Target, a carrier domain-containing protein from Actinomycetes (possibly a single domain of it): MNSPGPTSPVTGLRDWLRERVAHYAERDPGSIDPAARLTAYGLDSVYALILCGDLEDHTGIVLEPTVVWDHPTIDGLAAHIEGLAARTGSPGDAR

Starting binder, a nanobody (VHH): QVQLQESGGGLVQAGGSLKLSCTASGLISSIDYMGWFRQIARKKREFVASIRLSNGKINYLDSVKGRFIISRDDAKNTLYLQMNSLKPEDTAVYYCAAFRPPDFSGGRKLSFYWGQGTQVTVSS

Predicted complex (target, then binder):
């Protein structure tokens, strides 16, 4: 709120993830609950790997392939990746 | 339109090694990932290792990292999984997989191909 967040590879990541998950699940983005487990939308280990690759392409951050399994909601996944971005030299509002 | 043929499974003692092979044929220029998944009895298939063909990035399941090595022979369109220091918990049917992600903007759906699977049994 005080200052705009830095222009970073994770800006708007929750909205981006919602749209990707909706696309894979063939659902409207507004119907995707960012707190629900991705398996609730029928996204199996194949889509977890695809989503991990899409996230690396979108953010430029190297991710372990298990990241989607370890953080199986949009909210949890986004928070984890935002934390990685802060540690790897995106010094914006990180403290 | 992609066919995958696995080989190399079998019975091996704990601590031993096996090398799995997967030969791809057909419209292989349309895929961007190849990898190995495994199915332990009564469980869902789990990811083991992958290579992204467009950039060469390799990923491993944490529990196999350092023991399993994925590699390719481009001339033979063959993917390998060298499995070392095998443990009884590695016992599974191993599947080769190849796929192209969906086109986010164009509506192209996931193209995904599995091999028939090859059994790996690790005895203690």
């Amino acid at each position: 709120m005080n200052s705009p967040g830095p222009t970073s590879p994770v800006t708007g990541l929750r909205d981006w993830l919602r749209e990707r998950v909706a696309h894979y699940a063939e659902r409207d983005p507004g119907s995707i609950d960012p707190a629900a487990r991705l398996t609730a939308y029928g996204l199996d280990s194949v889509y977890a790997l695809i989503l991990c690759g899409d996230l690396e392409d979108h953010t430029g951050i190297v991710l372990e392939p298990t990241v989607v399994w370890d953080h199986p909601t949009i909210d949890g996944l986004a928070a984890h990746i935002e934390g990685l971005a802060a540690r790897t030299g995106s010094p914006g509002d990180a403290r | 339109q992609v066919q995958l043929q696995e080989s190399g499974g079998g019975l091996v003692q704990a601590g031993g090694s096996l090398k799995l092979s997967c030969t791809a044929s057909g419209l292989i220029s349309s895929i961007d990932y190849m990898g190995w998944f495994r199915q332990i009895a009564r469980k869902k298939r789990e990811f083991v290792a992958s290579i992204r063909l467009s950039n060469g990035k390799i990923n491993y399941l944490d529990s196999v990292k350092g023991r399993f090595i994925i590699s390719r022979d481009d001339a033979k369109n063959t993917l390998y999984l060298q499995m070392n220091s095998l443990k009884p918990e590695d016992t599974a049917v191993y599947y080769c997989a190849a796929f192209r992600p969906p086109d986010f903007s164009g509506g192209r759906k996931l193209s995904f191909y599995w091999g028939q699977g090859t059994q790996v049994t690790v005895s203690s």

The site was a mostly helical face of the target, including Arg20, His23, Tyr24, Val46, Tyr47, Leu49, Ile50, Glu56, Asp57 and Trp69, with loop residues Glu26 and Val62 to Thr66 alongside. Numbering runs sequentially along each chain rather than by an antibody scheme. All structures and binding outcomes here were computed, and none was measured. Each step altered the incumbent, the best binder so far. The starting design could not be placed reliably on the target, so its contacts were unknown.

Step 1 combined p.Lys57Arg in CDR2 with p.Pro102Phe in CDR3. The modelled interaction got weaker, and the placement stayed uncertain. Removing proline may have loosened the loop, but no contacts were available to support this.

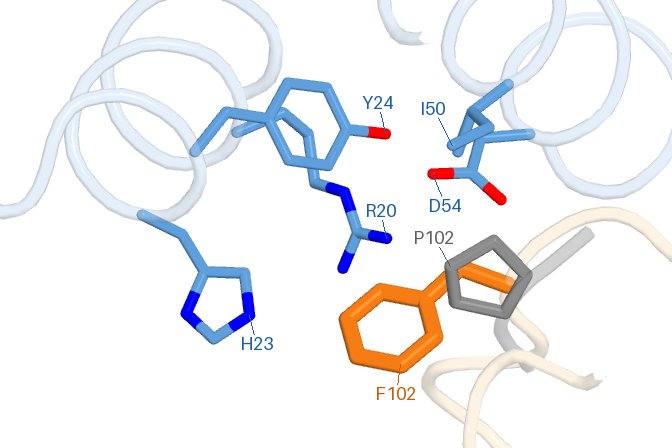
p.Pro102Phe near target Arg20, His23, Tyr24, Ile50 and Asp54, with the old binder laid onto the new pose, the old side chain gray, the new one orange and target residues blue. Dashes in these pictures mark polar contacts in a single prediction; the discussion ignores those that don't recur across predictions.

Step 2 made two CDR3 substitutions in the starting design, p.Leu110Ala and p.Phe112Tyr. A weaker modelled interaction resulted, again without a dependable pose. Both changes reduced hydrophobic character, though neither could be singled out.

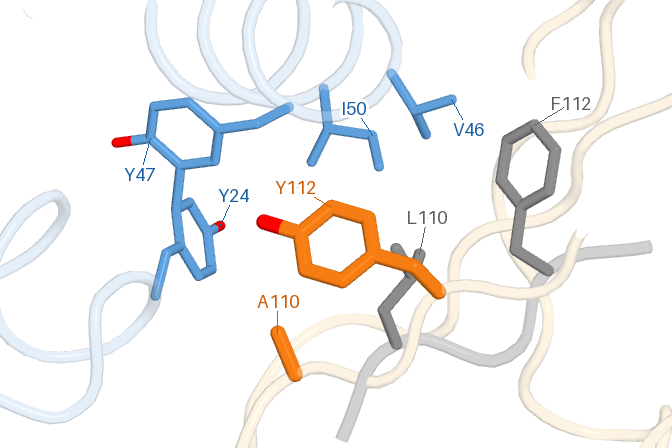
p.Phe112Tyr and p.Leu110Ala with target Tyr24, Val46, Tyr47 and Ile50.

In step 3, p.Phe104Ile replaced a CDR3 aromatic ring with a branched aliphatic side chain. This weakened the modelled interaction. The pose remained unresolved and offered no explanation.

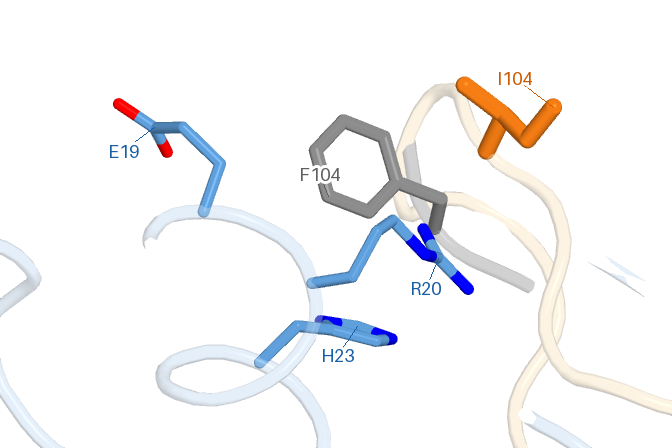
p.Phe104Ile with target Glu19, Arg20 and His23.

Step 4 introduced two rings, through p.Ser50Tyr in CDR2 and p.Asp103His in CDR3. The modelled interaction was weaker, and no trustworthy contacts emerged to show why.

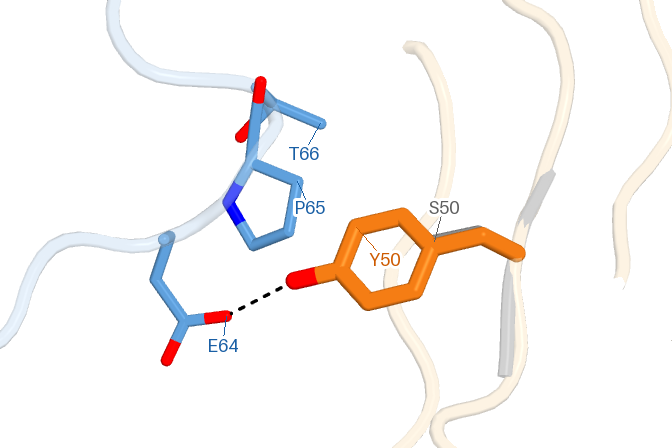
p.Ser50Tyr near target Glu64, Pro65 and Thr66, with the old binder laid onto the new pose.

Step 5 enlarged one CDR3 side chain with p.Phe104Trp and shortened another with p.Leu110Val. The pair gave a weaker modelled interaction and left the binder without a settled position.

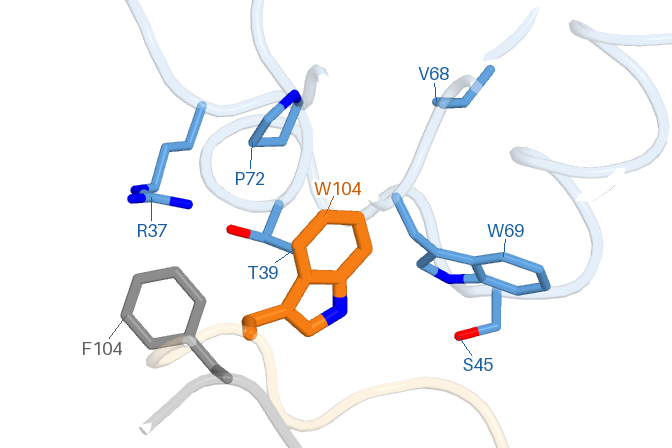
p.Phe104Trp near target Arg37, Thr39, Ser45, Val68, Trp69 and Pro72, with the old binder laid onto the new pose.

In step 6, p.Ser50Gly removed a CDR2 side chain and p.Phe104His put a more polar ring in CDR3. The modelled interaction weakened, for reasons the uncertain pose could not reveal.

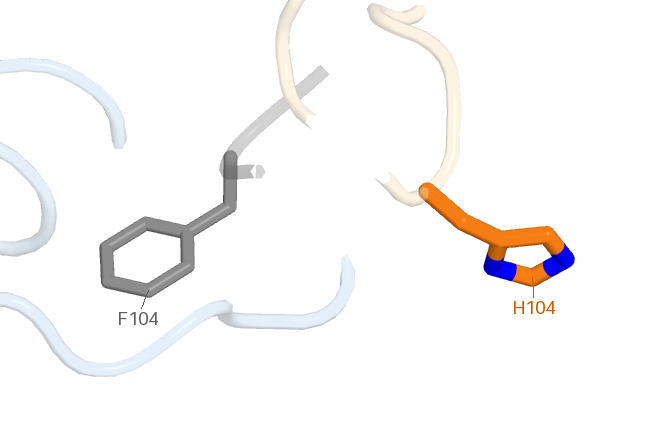
p.Phe104His, with the old binder laid onto the new pose and no target residue close enough to draw.

Step 7 paired p.Asn59Gly in CDR2 with p.Asp103Ser in CDR3, where neither old residue had known contacts. The modelled interaction got stronger, and this variant became the incumbent. It had a defined pose, in which Gly59 grazed target Pro65 and Ser103 made a backbone hydrogen bond to target His23. Smaller side chains, or one less negative charge against an acidic target, may have let the loops settle, but the two substitutions were not separated.

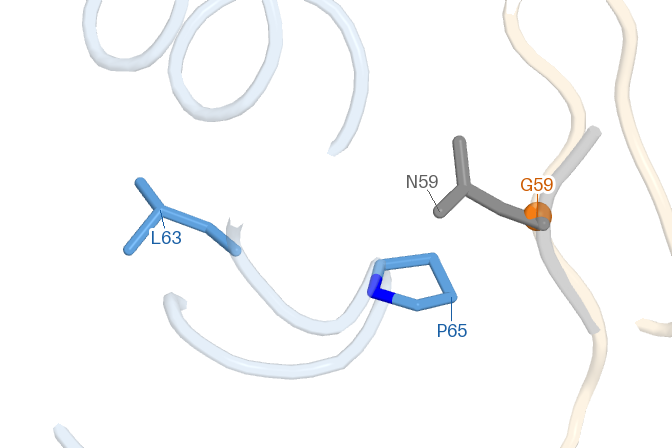
p.Asn59Gly with target Leu63 and Pro65.

Step 8 applied p.Gly59Met and p.Pro102Glu. Gly59 had lain just within reach of target Pro65, and Pro102 had rested against target Tyr24 and Tyr47. The modelled interaction became much weaker, and the pose was lost. Glutamate probably made a poor substitute for a proline ring between aromatics, and methionine may have crowded the target loop.

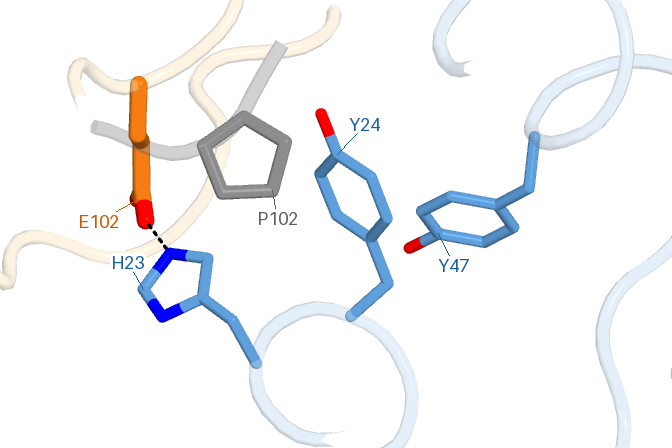
p.Pro102Glu with target His23, Tyr24 and Tyr47.

Step 9 tested p.Pro101Trp and p.Phe104Glu in CDR3. Pro101 had contacted target Ile50, while Phe104 had leaned on target Arg20 and His23. A far weaker modelled interaction followed, with no reliable placement. Tryptophan may have been too large for its space, and any attraction between glutamate and target Arg20 did not rescue the pair.

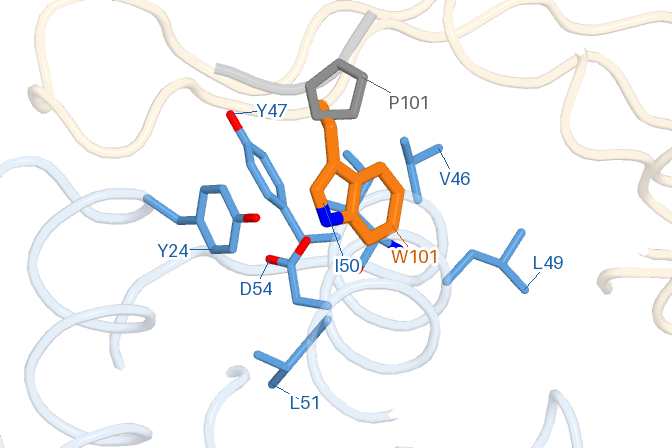
p.Pro101Trp near target Tyr24, Val46, Tyr47, Leu49, Ile50, Leu51 and Asp54, with the variant laid onto the earlier design's pose.

Step 10 brought in p.Lys57Tyr and p.Phe99Tyr. Lys57 had brushed target Glu56, and Phe99 in CDR3 had covered target Val46, Leu49 and Ile50. The modelled interaction weakened sharply, and the pose became uncertain. Burying a hydroxyl in that nonpolar patch was a plausible cost, as was removing a positive charge beside the glutamate.

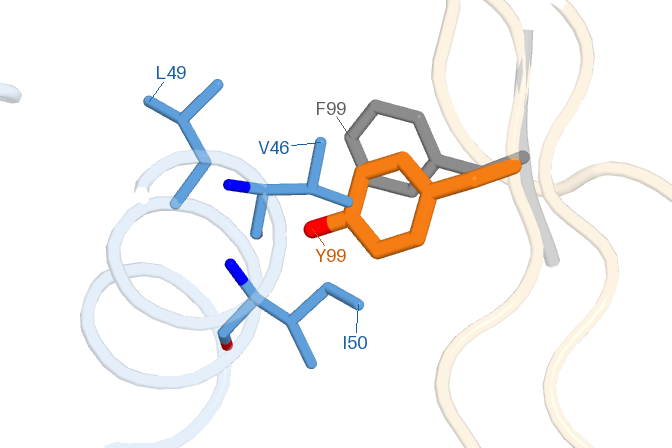
p.Phe99Tyr near target Val46, Leu49 and Ile50, with the variant laid onto the earlier design's pose.

In step 11, p.Lys57Tyr was combined with p.Ser103Leu, altering the residue near target Glu56 and the one hydrogen-bonded to target His23. The modelled interaction got weaker, and again no pose held. The lysine's loss may have hurt both this variant and the previous one, although it was never tested alone. Leucine could also have disturbed the backbone at 103.

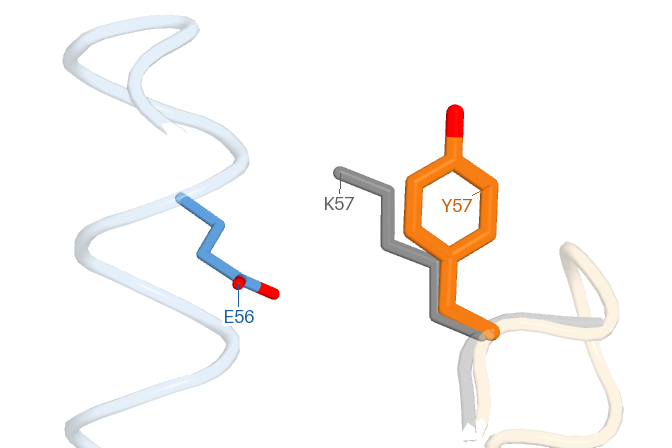
p.Lys57Tyr near target Glu56, with the variant laid onto the earlier design's pose.

Step 12 made the single substitution p.Tyr33Ala in CDR1, where the ring had only lightly touched target Leu49, Ile50 and Gly53. The modelled interaction was far weaker, with no dependable pose. Such marginal contacts did not explain a loss this large, so the tyrosine may also have braced neighbouring binder loops.

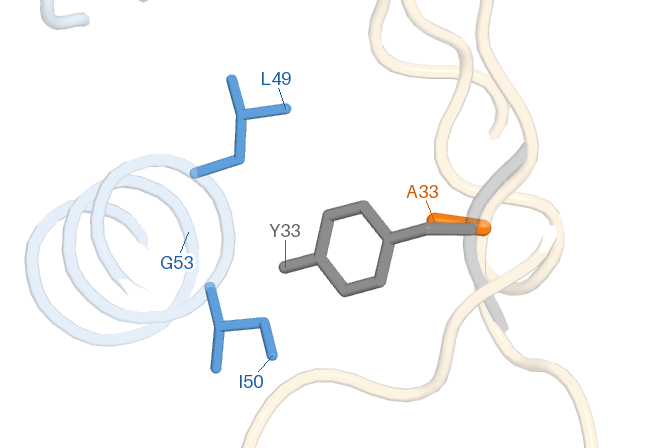
p.Tyr33Ala near target Leu49, Ile50 and Gly53, with the variant laid onto the earlier design's pose.

Step 13 joined p.Tyr33Ser, at the edge of the same patch, to p.Phe104Leu, at the contact with target Arg20 and His23. The modelled interaction grew much weaker, and the binder could not be placed. Given step 12, losing Tyr33 could have accounted for this, leaving the effect of Leu104 unknown.

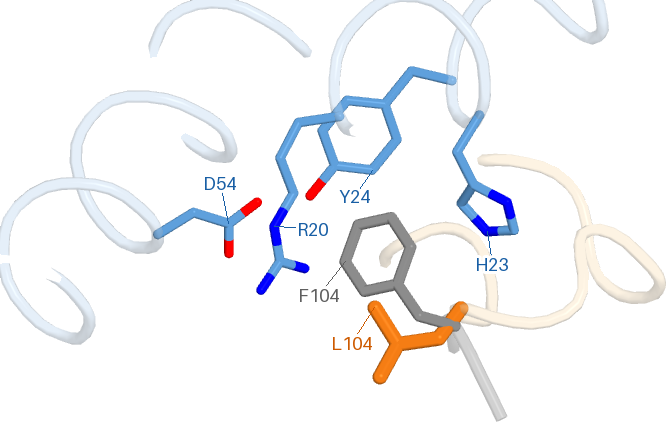
p.Phe104Leu near target Arg20, His23, Tyr24 and Asp54, with the variant laid onto the earlier design's pose.

In step 14, p.Phe112Leu alone changed a CDR3 residue that had pressed against target Val46. The modelled interaction got much stronger, making this the incumbent. Leu112 kept the contact, binder Phe37 also reached target Val46, and binder Arg52 met target Gly53. Binder Phe47 left target Pro65, and binder Asp62 moved away from the like charge of target Glu64. The smaller hydrophobic side chain probably allowed a better seating around the valine.

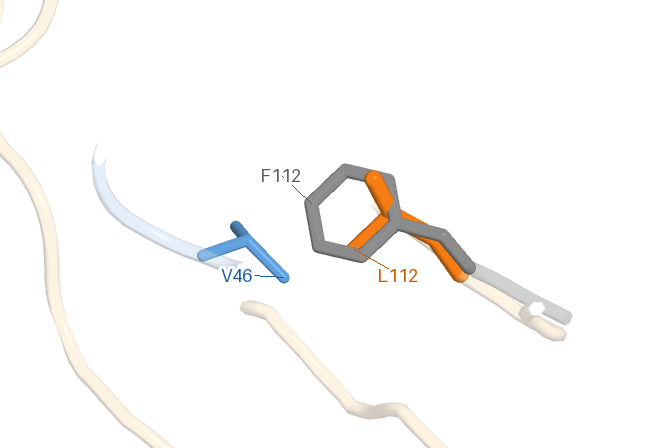
p.Phe112Leu with target Val46.

Step 15 substituted two leucines, with p.Leu110Gln and p.Leu112Gln. Both had contacted target Val46, and Leu110 had also touched target Tyr47. The modelled interaction weakened, though a pose survived. Gln112 stayed against target Val46, while Gln110 hydrogen-bonded to target Tyr47 and lay against it and Ile50. Binder Pro102 traded target Tyr47 for His23, binder Phe104 gained target Tyr24, and binder Ser103 lost its hydrogen bond. The new polar bond apparently did not repay the loss of nonpolar cover and the rearranged CDR3 contacts.

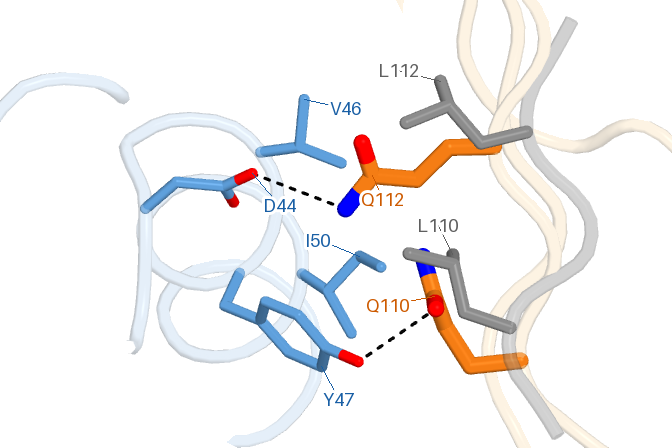
p.Leu110Gln and p.Leu112Gln with target Asp44, Val46, Tyr47 and Ile50.

Step 16 combined p.Tyr33Leu with p.Lys109Arg in CDR3. Tyr33 had skimmed target Leu49, Ile50 and Gly53, and Lys109 had formed a salt bridge with target Glu26. The result was a far weaker modelled interaction and an unresolved pose. Because arginine kept the charge, the missing tyrosine was the likelier cause, suggesting that hydrophobicity alone was insufficient at 33.

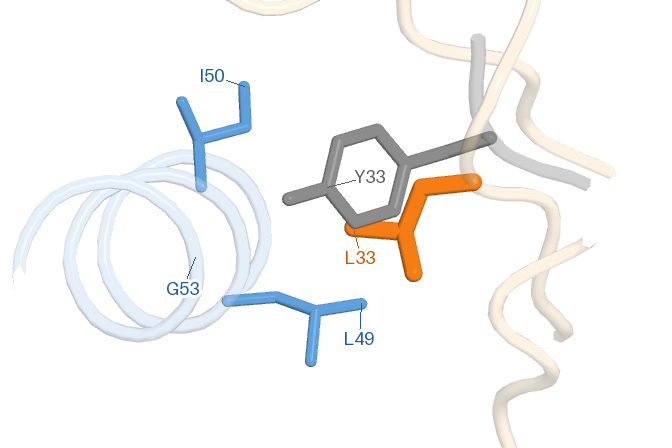
p.Tyr33Leu with target Leu49, Ile50 and Gly53.

Step 17 applied p.Ser50Leu and p.Phe104Leu. Ser50 had scarcely reached target Leu49, and Phe104 had lain against target Arg20 and His23. The modelled interaction strengthened, and the variant replaced the incumbent. Leu50 now sat firmly against target Leu49, and Leu104 retained only target Arg20. Binder Phe37 shifted from target Val46 to Leu49, and binder Phe47 regained target Pro65. Binder Arg52 lost its packing and hydrogen bond with target Gly53, and binder Asp62 again approached target Glu64. Fuller burial of target Leu49 plausibly outweighed these costs, although neither substitution was isolated.

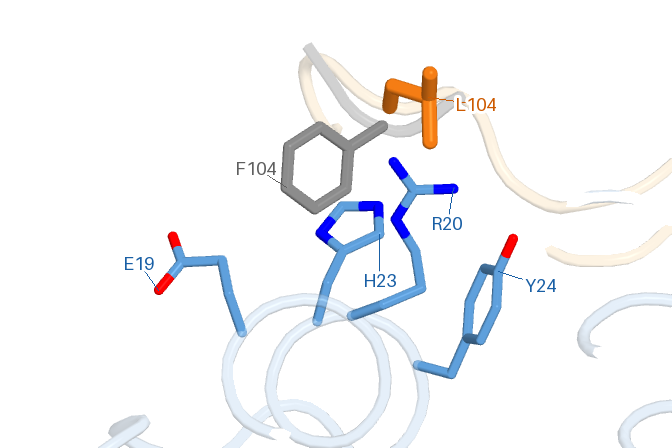
p.Phe104Leu with target Glu19, Arg20, His23 and Tyr24.

Step 18 tested p.Pro101Ala and p.Ser111Glu in CDR3. Pro101 had contacted target Ile50, whereas Ser111 had no persistent partner. The modelled interaction was essentially unchanged, and the incumbent stayed. Ala101 still met target Ile50, and Glu111 made no steady contact. Binder Tyr33 closed on target Ile50, and binder Arg52 recovered its packing and hydrogen bond with target Gly53. A small side chain seemed sufficient at 101, and 111 appeared to lie outside the interface.

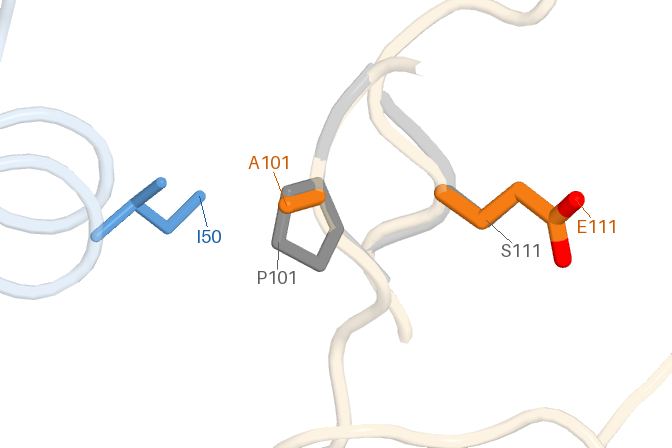
p.Pro101Ala and p.Ser111Glu with target Ile50.

The best design overall came from step 17 and carried p.Ser50Leu, p.Asn59Gly, p.Asp103Ser, p.Phe104Leu and p.Phe112Leu. Its pose was confidently predicted, and its modelled interaction was far stronger than that of the start.

Final binder: QVQLQESGGGLVQAGGSLKLSCTASGLISSIDYMGWFRQIARKKREFVALIRLSNGKIGYLDSVKGRFIISRDDAKNTLYLQMNSLKPEDTAVYYCAAFRPPSLSGGRKLSLYWGQGTQVTVSS

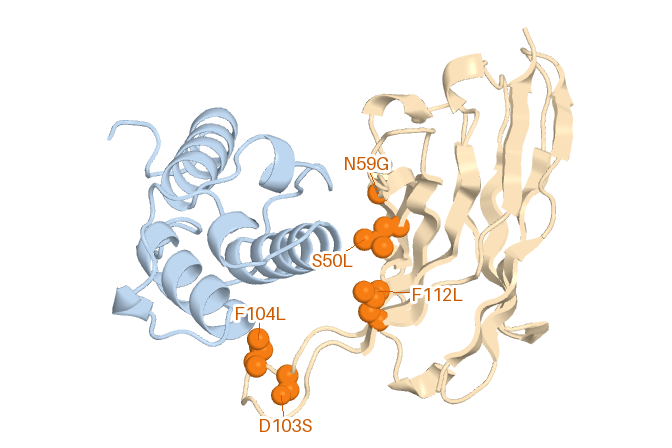
The final complex, with the target pale blue, the binder pale orange and side chains that differ from the start as orange spheres.

Overall, the predictions favored nonpolar cover over target Val46, Tyr47, Leu49 and Ile50. Binder Phe99, Leu110 and Leu112 supplied it from CDR3, with leucine preferred to phenylalanine at 112, while Leu50 and framework Phe37 and Phe47 surrounded target Leu49. They also favored tyrosine at binder position 33, small residues at 59, 101 and 103, Pro102 against the target tyrosines, and a nonpolar residue at 104 beside target Arg20. Around this core, binder Arg52, Lys57, Lys65 and Lys109 formed salt bridges with target Asp57, Glu56, Glu64 and Glu26, respectively, suggesting that positive charge suited the rim.

The predictions argued against replacing binder Tyr33 and, on evidence from paired substitutions only, against polar groups at 99, 102, 110 or 112, bulky residues at 59, 101 or 103, and tyrosine in place of Lys57.